Editing a minibinder against a Rhodospirillum rubrum cupin domain

The target is the cupin type-2 domain of 1-methylthio-D-xylulose 5-phosphate methylsulfurylase from Rhodospirillum rubrum.

Target sequence: YFEVGPGGHSTLERHQHAHGVMILKGRGHAMVGRAVSAVAPYDLVTIPGWSWHQFRAPADEALGFLCM

Starting binder sequence: SSMSAEEMAKAMVEQVKKIAEERPEDKEELEKAVKVLEKMKPDFVKVLEGGEEAAEEIKEEEEEVEVVVKDGVPIIKPGKELLEEVEKEMEEES

Modelled complex:
């Protein structure tokens, strides 16, 4: 489980294995490859293997998520 | 040696339950997340296995989830009725 503080972001990374991500707290944006999508609580993001990904919190709210 | 989609989805349910135990201040919200995830799990597994093509099929077929595909990347969102059903179940358990 990860929390990104207000105005923060996760490390931009990629891994060989596919990931599933669930948004558990707050709202923000998910970057996957070239896609940037708004995310909200309980959203499920599927990340293909070797895809760049990063999560960003808005200036006024933390974003919490579970990445598998 | 990688996890199957079914194994990943099951593991995610168990991890959200663990987080709910570790974070008592967020427990009600995380228990809700478990119920939402359990309802969305079949569609989540389909998208994990079939990618964008599976997501587009669900988007046309399913009413309980909303699927947004942007630049080939699917996000599965709980629909309004699914959330209402989960909230009703939470009330019945309290």
């Amino acid at each position: 489980y990860f929390e990104v503080g207000p105005g923060g972001h996760s490390t931009l990374e990629r891994h060989q294995h596919a990931h599933g991500v669930m948004i558990l707290k707050g709202r923000g944006h998910a970057m996957v490859g070239r896609a940037v999508s708004a995310v909200a609580p309980y959203d499920l993001v599927t990340i293909p293997g070797w895809s760049w990904h990063q999560f960003r919190a808005p200036a006024d709210e933390a974003l919490g998520f579970l990445c598998m | 040696s990688s996890m199957s989609a079914e194994e990943m989805a099951k593991a995610m349910v168990e991890q959200v339950k663990k987080i709910a135990e570790e974070r008592p201040e967020d427990k009600e919200e995380l228990e809700k997340a478990v119920k939402v995830l359990e309802k969305m799990k079949p569609d989540f597994v389909k998208v994990l296995e079939g990618g964008e093509e599976a997501a587009e099929e669900i988007k046309e077929e399913e009413e309980e989830v909303e699927v947004v595909v942007k630049d080939g990347v699917p996000i599965i969102k709980p629909g309004k009725e699914l959330l209402e059903e989960v909230e009703k179940e939470m009330e019945e358990e309290s």

All structures here are computed, so every effect on binding is a prediction rather than a measurement.

1. The edits are V16->I in the binder's first helix and A33->G in its second. V16 rests against target L24, and A33 against target Y42. Predicted binding is stronger, and this variant becomes the parent, the design on which further edits are made. I16 reaches target L66 as well as L24, while G33 only grazes the target. Binder M12 gains contact with target L66 as binder I19 loses it, and binder V36 meets target M22. A larger side chain on one helix and a smaller one on the other may fit this nonpolar surface better, though their effects cannot be separated.

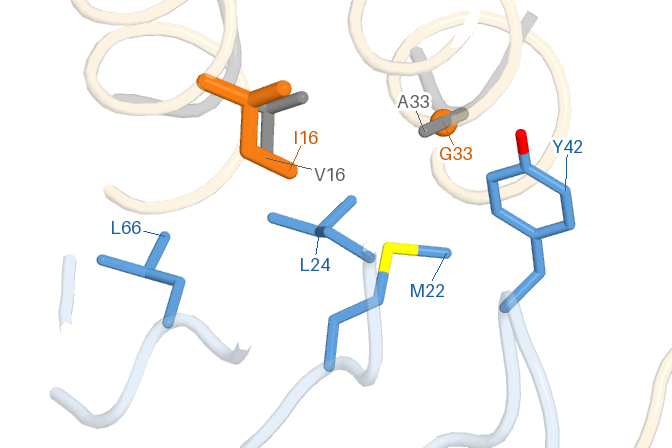
V16->I and A33->G, with old side chains in gray, new ones in orange, and target M22, L24, Y42 and L66 in blue. These views use one predicted model apiece and draw its polar contacts as dashes; the text goes by what most predictions agree on, which may be fewer bonds.

2. This variant pairs M12->I in the first helix with R23->H in the following loop. M12 lies across target G20, V21, M22, L66 and M68, while R23 touches target Y1 and forms a salt bridge with target E3. Predicted affinity decreases sharply, and the parent stays. I12 keeps only target M68, and H23 has no lasting contact. Branched isoleucine probably lacks methionine's reach, and histidine is shorter than arginine and mostly uncharged, so either edit could account for the loss.

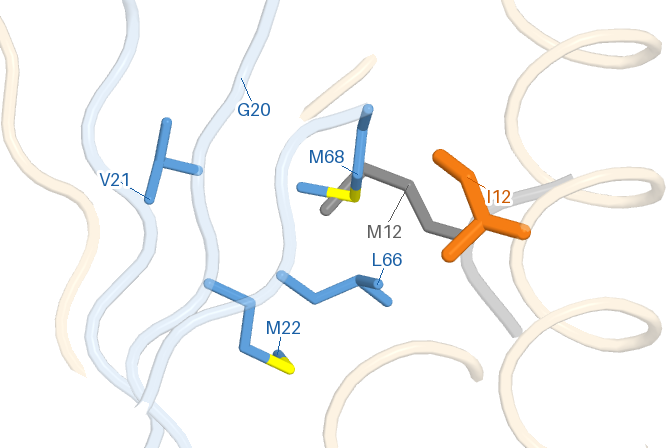
M12->I beside target G20, V21, M22, L66 and M68.

3. Q15->E and I19->V in the first helix come with E60->K in the third. Q15 touches target L66 and M68, I19 touches target Y1, and E60 has no steady partner on the target. The variant comes out ahead in the prediction, and all three edits carry forward. E15 retains only target L66, V19 still meets target Y1, and K60 stays off the interface. With nothing new touching the target, the contacts do not explain the gain.

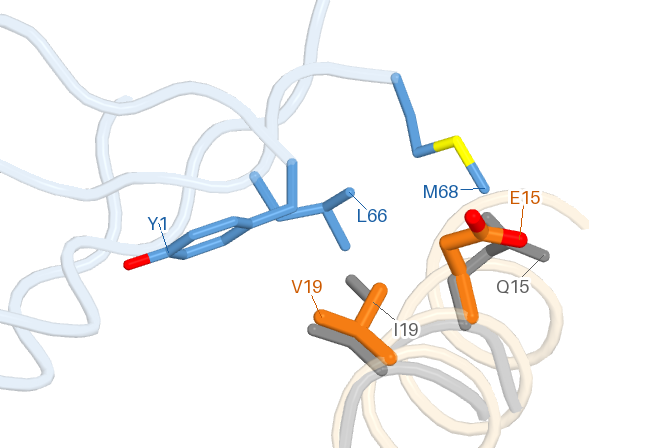
Q15->E and I19->V with target Y1, L66 and M68.

4. The edits are E29->Q in the second helix, K77->R in the second strand and E92->A in the fourth helix. The backbone of E29 hydrogen-bonds to target Y42. K77 forms a salt bridge with target D43 and a hydrogen bond to the backbone of target A38, while E92 makes no contact. Predicted binding is essentially unchanged, so the parent is kept. Q29 adds hydrogen bonds to target Y42 and the backbone of target L24, and R77 does what lysine did. Binder I75 slips off target S37 and V45, which may offset any gain.

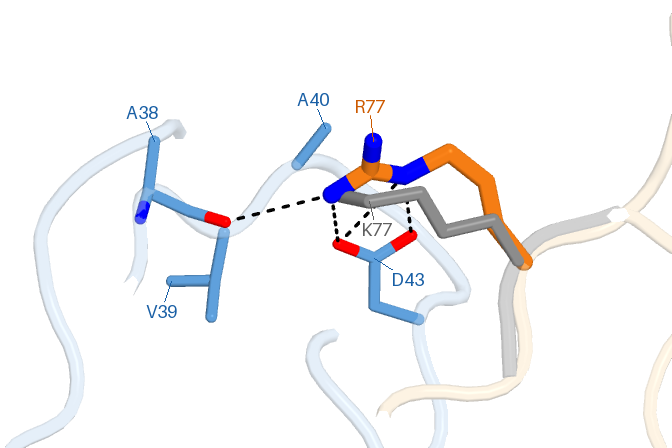
K77->R near target A38, V39, A40 and D43.

5. Here E29->Q is combined with the loop edit E63->K. In the parent, E29 has its backbone bond to target Y42, and E63 is clear of the target. The prediction puts the variant level with the parent, and neither edit is kept. Q29 preserves that bond, adds one to the backbone of target L24 and leans on target K25. An extra hydrogen bond may be worth little when both partners must give up water to form it.

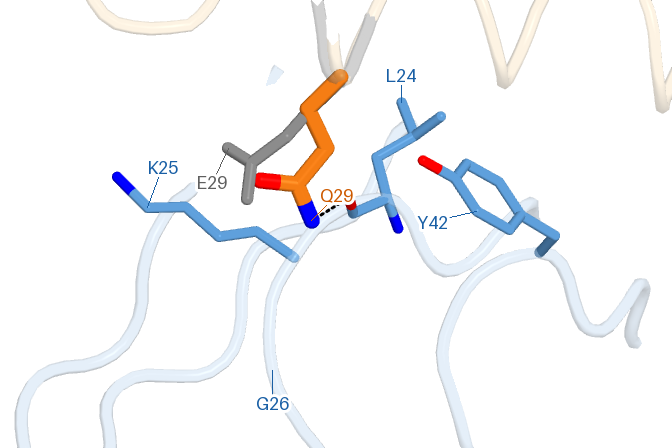
E29->Q with target L24, K25, G26 and Y42.

6. E29->Q and K77->R now accompany I58->V in the third helix. E29 bonds to target Y42, K77 engages target A38 and D43, and I58 lies outside the interface. Predicted affinity holds steady, leaving the parent in place. Q29 again finds the backbone of target L24, and R77 keeps lysine's partners. Binder M3 and M8 pick up target M68, while binder I75 loses target S37. These shifts appear to be minor or to cancel.

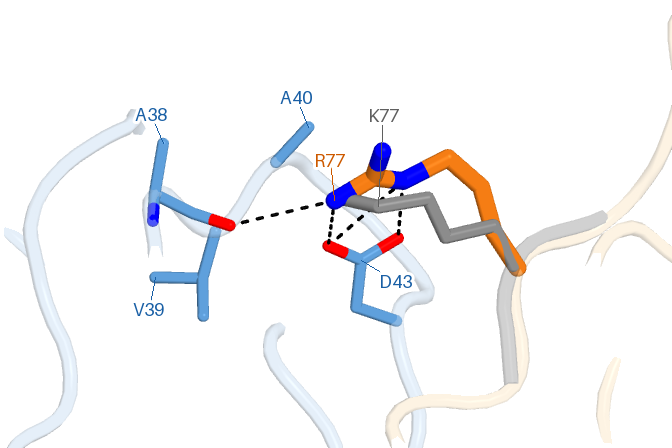
K77->R alongside target A38 and D43.

7. This variant makes R23->E in the loop after the first helix and E29->H in the second helix. R23 touches target Y1 and pairs with target E3, although it also sits near the positive target K25. E29 bonds through its backbone to target Y42. The edits are predicted to destabilize the complex and are dropped. H29 keeps the backbone bond and settles against target L24 and K25, but E23 holds on to nothing. Losing arginine's packing and salt bridge is the likely cost, consistent with variant 2, though neither variant changes R23 alone.

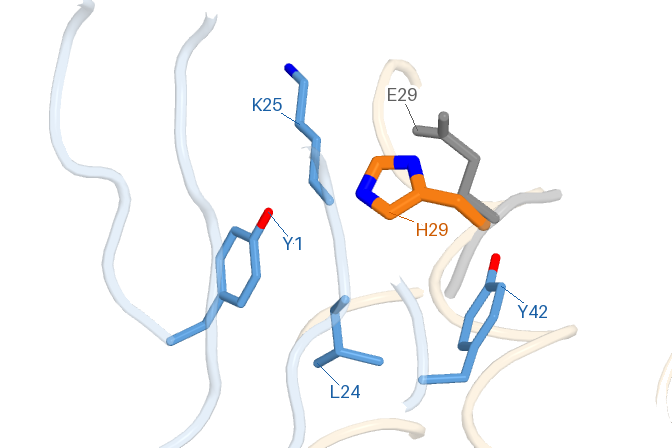
E29->H among target Y1, L24, K25 and Y42.

8. V47->H in the second helix joins P74->Y and I75->Y in the second strand. V47 rests on target T46, P74 only brushes target L44, V45 and T46, and I75 fits against target S37, D43 and V45. Predicted binding is much weaker, and the parent stands. H47 loses target T46, whereas Y74 gains packing and backbone hydrogen bonding there. Y75 trades target D43 for V39, and binder K70 and V73 stop packing against target V36 and A35, respectively. Two bulky rings may disturb the seating of the strands, but the lost valine contact could matter too.

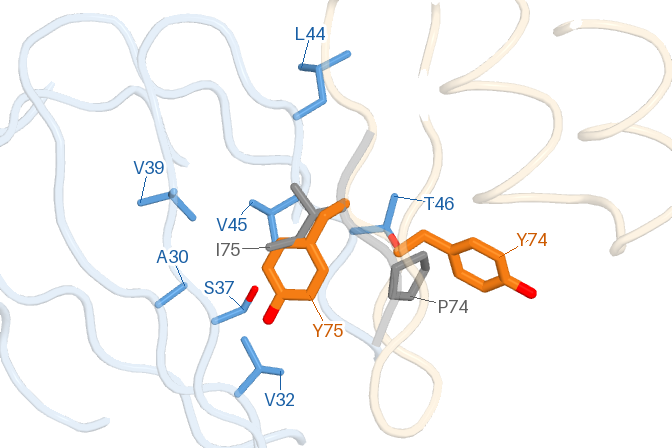
P74->Y and I75->Y with target S37, V39, L44, V45 and T46.

9. K59->A in the third helix is paired with K77->R. K59 has no regular target contact, and K77 bonds to target A38 and D43. The variant comes out neither ahead nor behind in the prediction and is set aside. R77 reproduces both interactions, suggesting that either positive side chain suits the target's aspartate. Binder D26 and E29 gain packing against target K25, while binder F44 and I75 lose some of their contacts.

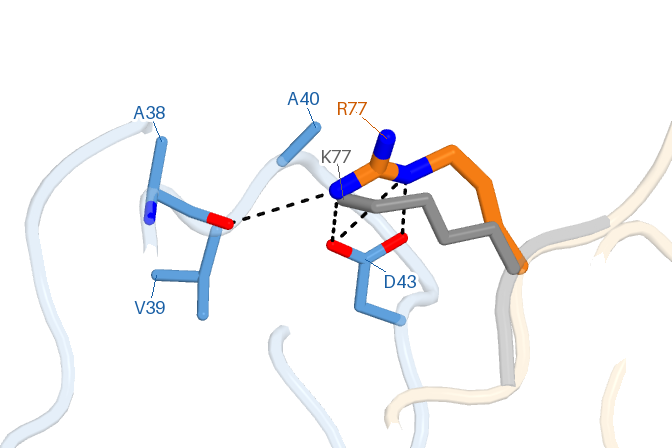
K77->R and the target stretch A38, V39 and A40, with D43.

10. E29->Q and E63->K are joined by V69->I in the first strand. Of the old residues, only E29 engages the target, through its backbone bond to target Y42. Predicted affinity increases slightly, making this the new parent. Q29 adds its bond to the backbone of target L24, while K63 and I69 make no steady contact. Variant 5 differs only in lacking V69->I, which points to that edit as tipping the balance. It might improve packing within the binder, but the margin is small and the interface contacts do not explain it.

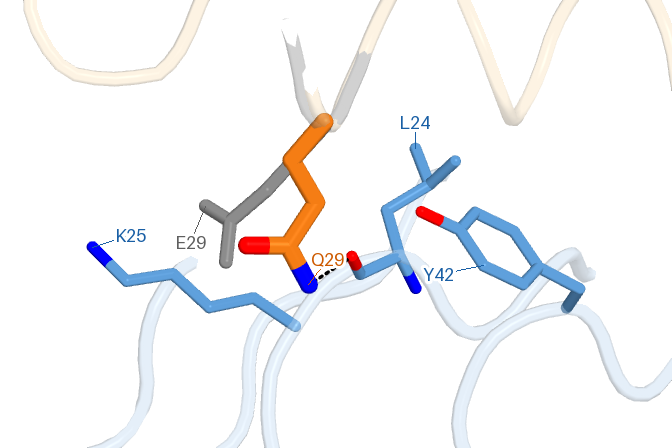
E29->Q beside target L24, K25 and Y42.

11. The edits are K77->R and, in the fourth helix, E85->K. In this parent, K77 pairs with target D43 but lacks the bond to target A38, and E85 is off the interface. Predicted binding stays about the same, and the parent is retained. R77 keeps the salt bridge and restores the bond to the backbone of target A38. Binder I75 again loses target S37, so the substitution may simply trade one small contact for another.

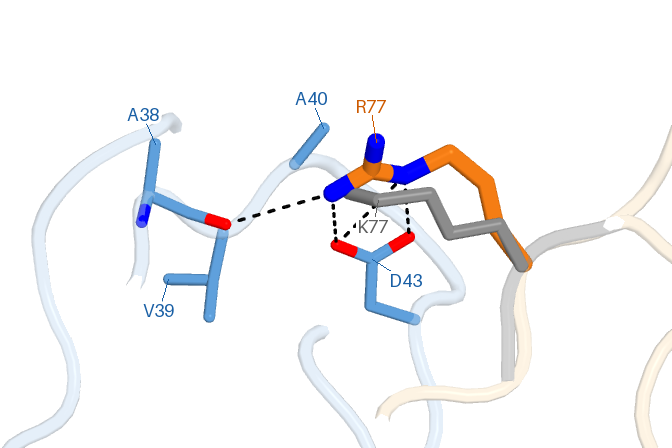
K77->R shown with target A38, V39, A40 and D43.

12. M12->F in the first helix comes with E84->K in the fourth. M12 spans target G20, V21, L66 and M68, and E84 has no target partner. The variant falls far behind in the prediction and is discarded. F12 touches all the same residues plus target M22, yet binder I16, L48 and I75 lose target L66, T46 and S37, respectively. The rigid ring may displace neighbors where flexible methionine adapts to them. Its location makes position 12 the likelier cause, although E84->K is not tested separately.

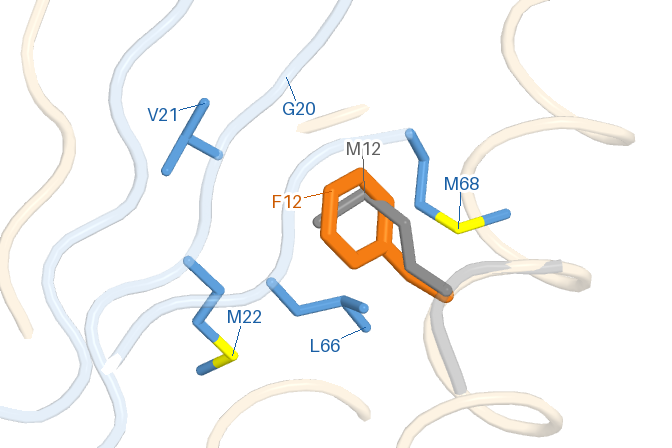
M12->F against target G20, V21, M22, L66 and M68.

13. This variant combines S2->N near the binder's amino terminus, V13->I in the first helix and E28->P in the second. None of the old residues touches the target consistently. There is no appreciable change in predicted affinity, and the parent remains. N2 and the backbone of binder S1 hydrogen-bond to target H17, while I13 and P28 make no contact. Bonds from a chain end that is probably mobile may contribute little.

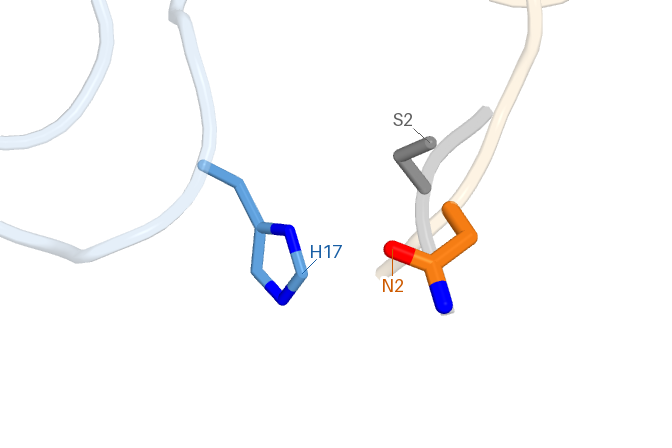
S2->N next to target H17.

14. K77->R is made together with E64->T in a loop and E81->K in the fourth helix. K77 has its salt bridge to target D43, and neither glutamate meets the target. Predicted binding roughly matches that of the parent, which is kept. R77 adds the bond to target A38, and T64 and K81 remain outside the interface. Binder F44 and I75 lose target G20 and S37, respectively. Making the binder more positive at these outlying sites seems to offer little.

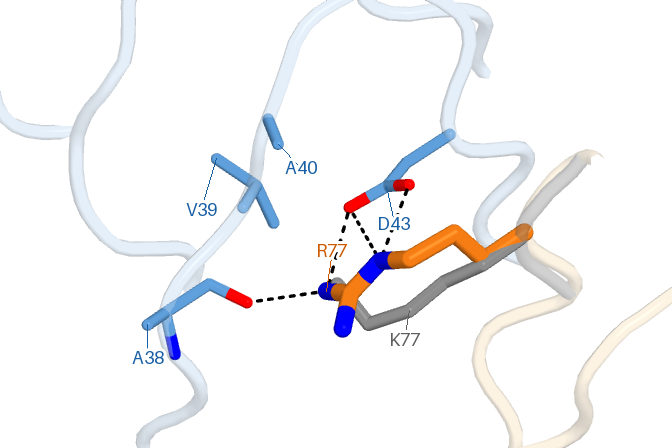
K77->R in the neighborhood of target A38 and D43.

15. E15->Q and I16->V restore two starting residues in the first helix, and K70->E reverses a charge in the first strand. E15 touches target L66, I16 touches target L24 and L66, and K70 lies against target V36 and hydrogen-bonds to its backbone. Predicted binding is weaker, so the edits are not kept. Q15 regains target M68, but V16 and binder M12 both lose target L66, and E70 only skims the target. Glutamate cannot donate lysine's hydrogen bond, and valine covers less surface than isoleucine, so both changes plausibly contribute.

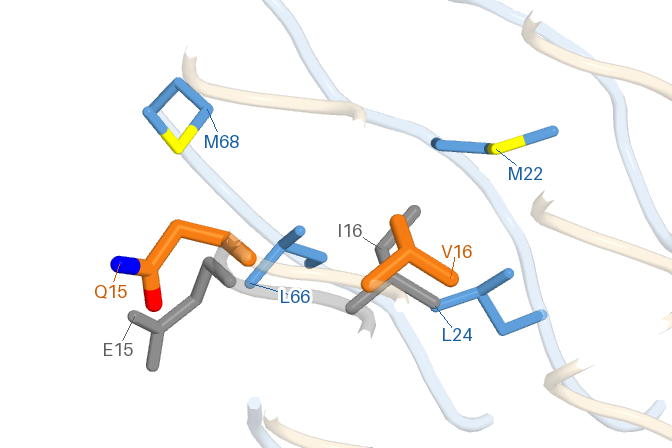
E15->Q and I16->V with target M22, L24, L66 and M68.

16. E28->P in the second helix is paired with K77->R. E28 has no steady target contact, while K77 pairs with target D43. Predicted affinity is about equal to the parent's, and neither edit carries forward. P28 stays clear of the target, R77 adds the bond to target A38, and binder I75 loses target S37. This exchange again looks even.

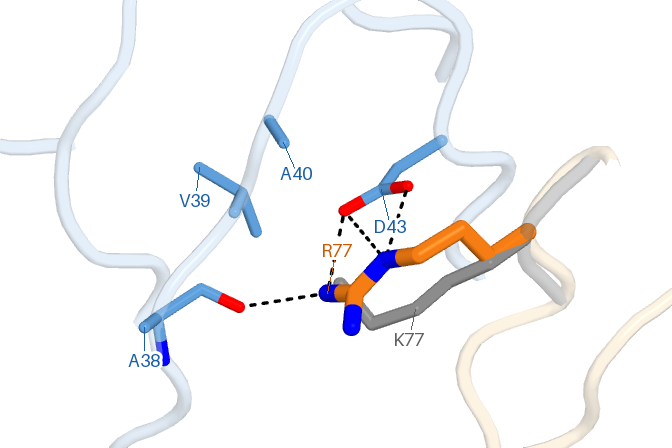
K77->R close to target A38, V39, A40 and D43.

The best design overall is variant 10, which carries Q15->E, V16->I, I19->V, E29->Q, A33->G, E60->K, E63->K and V69->I. Its predicted binding is much stronger than that of the starting design, and its interface is modeled with confidence.

Final binder sequence: SSMSAEEMAKAMVEEIKKVAEERPEDKEQLEKGVKVLEKMKPDFVKVLEGGEEAAEEIKKEEKEVEVVIKDGVPIIKPGKELLEEVEKEMEEES

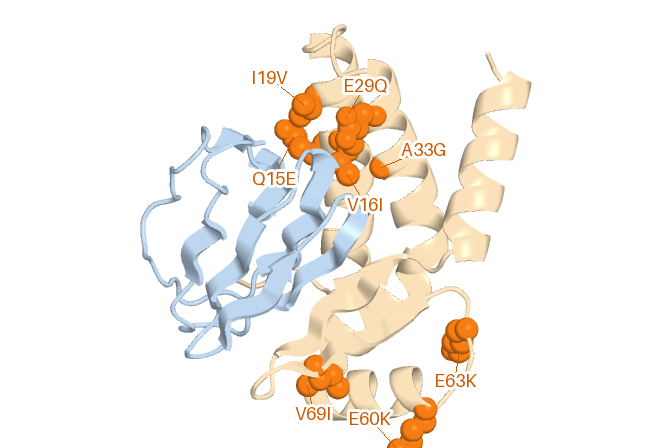
The whole final complex, with the target in pale blue, the binder in pale orange and side chains that differ from the start as orange spheres.

Against this target, the predictions favor closely fitted nonpolar side chains laid across its strands. On the binder's first helix, that means flexible methionine at 12, covering target G20, V21, L66 and M68, and isoleucine at 16, spanning target L24 and L66. The second helix accommodates glycine at 33, and its hydrophobic L30, V36, L37, M40, F44, V47 and L48 cover target M22, L24, Y42, L44 and T46. In the second strand, aliphatic I75 sits against target V45, and I76 pairs backbone to backbone with target L44.

Around this core, the favored designs keep arginine at 23 for target E3, aspartate at 26 for target K25, lysine at 70 for the backbone of target V36, and either lysine or arginine at 77 for target D43. Extra hydrogen bonds from binder positions 2, 29 or 77 bring no clear predicted benefit. The predictions disfavor variants with isoleucine or phenylalanine at 12, a replacement for R23, tyrosines at 74 and 75 together with histidine at 47, or glutamate at 70 together with the starting residues at 15 and 16. All of these edits come in combinations, so the case against any single one remains an inference.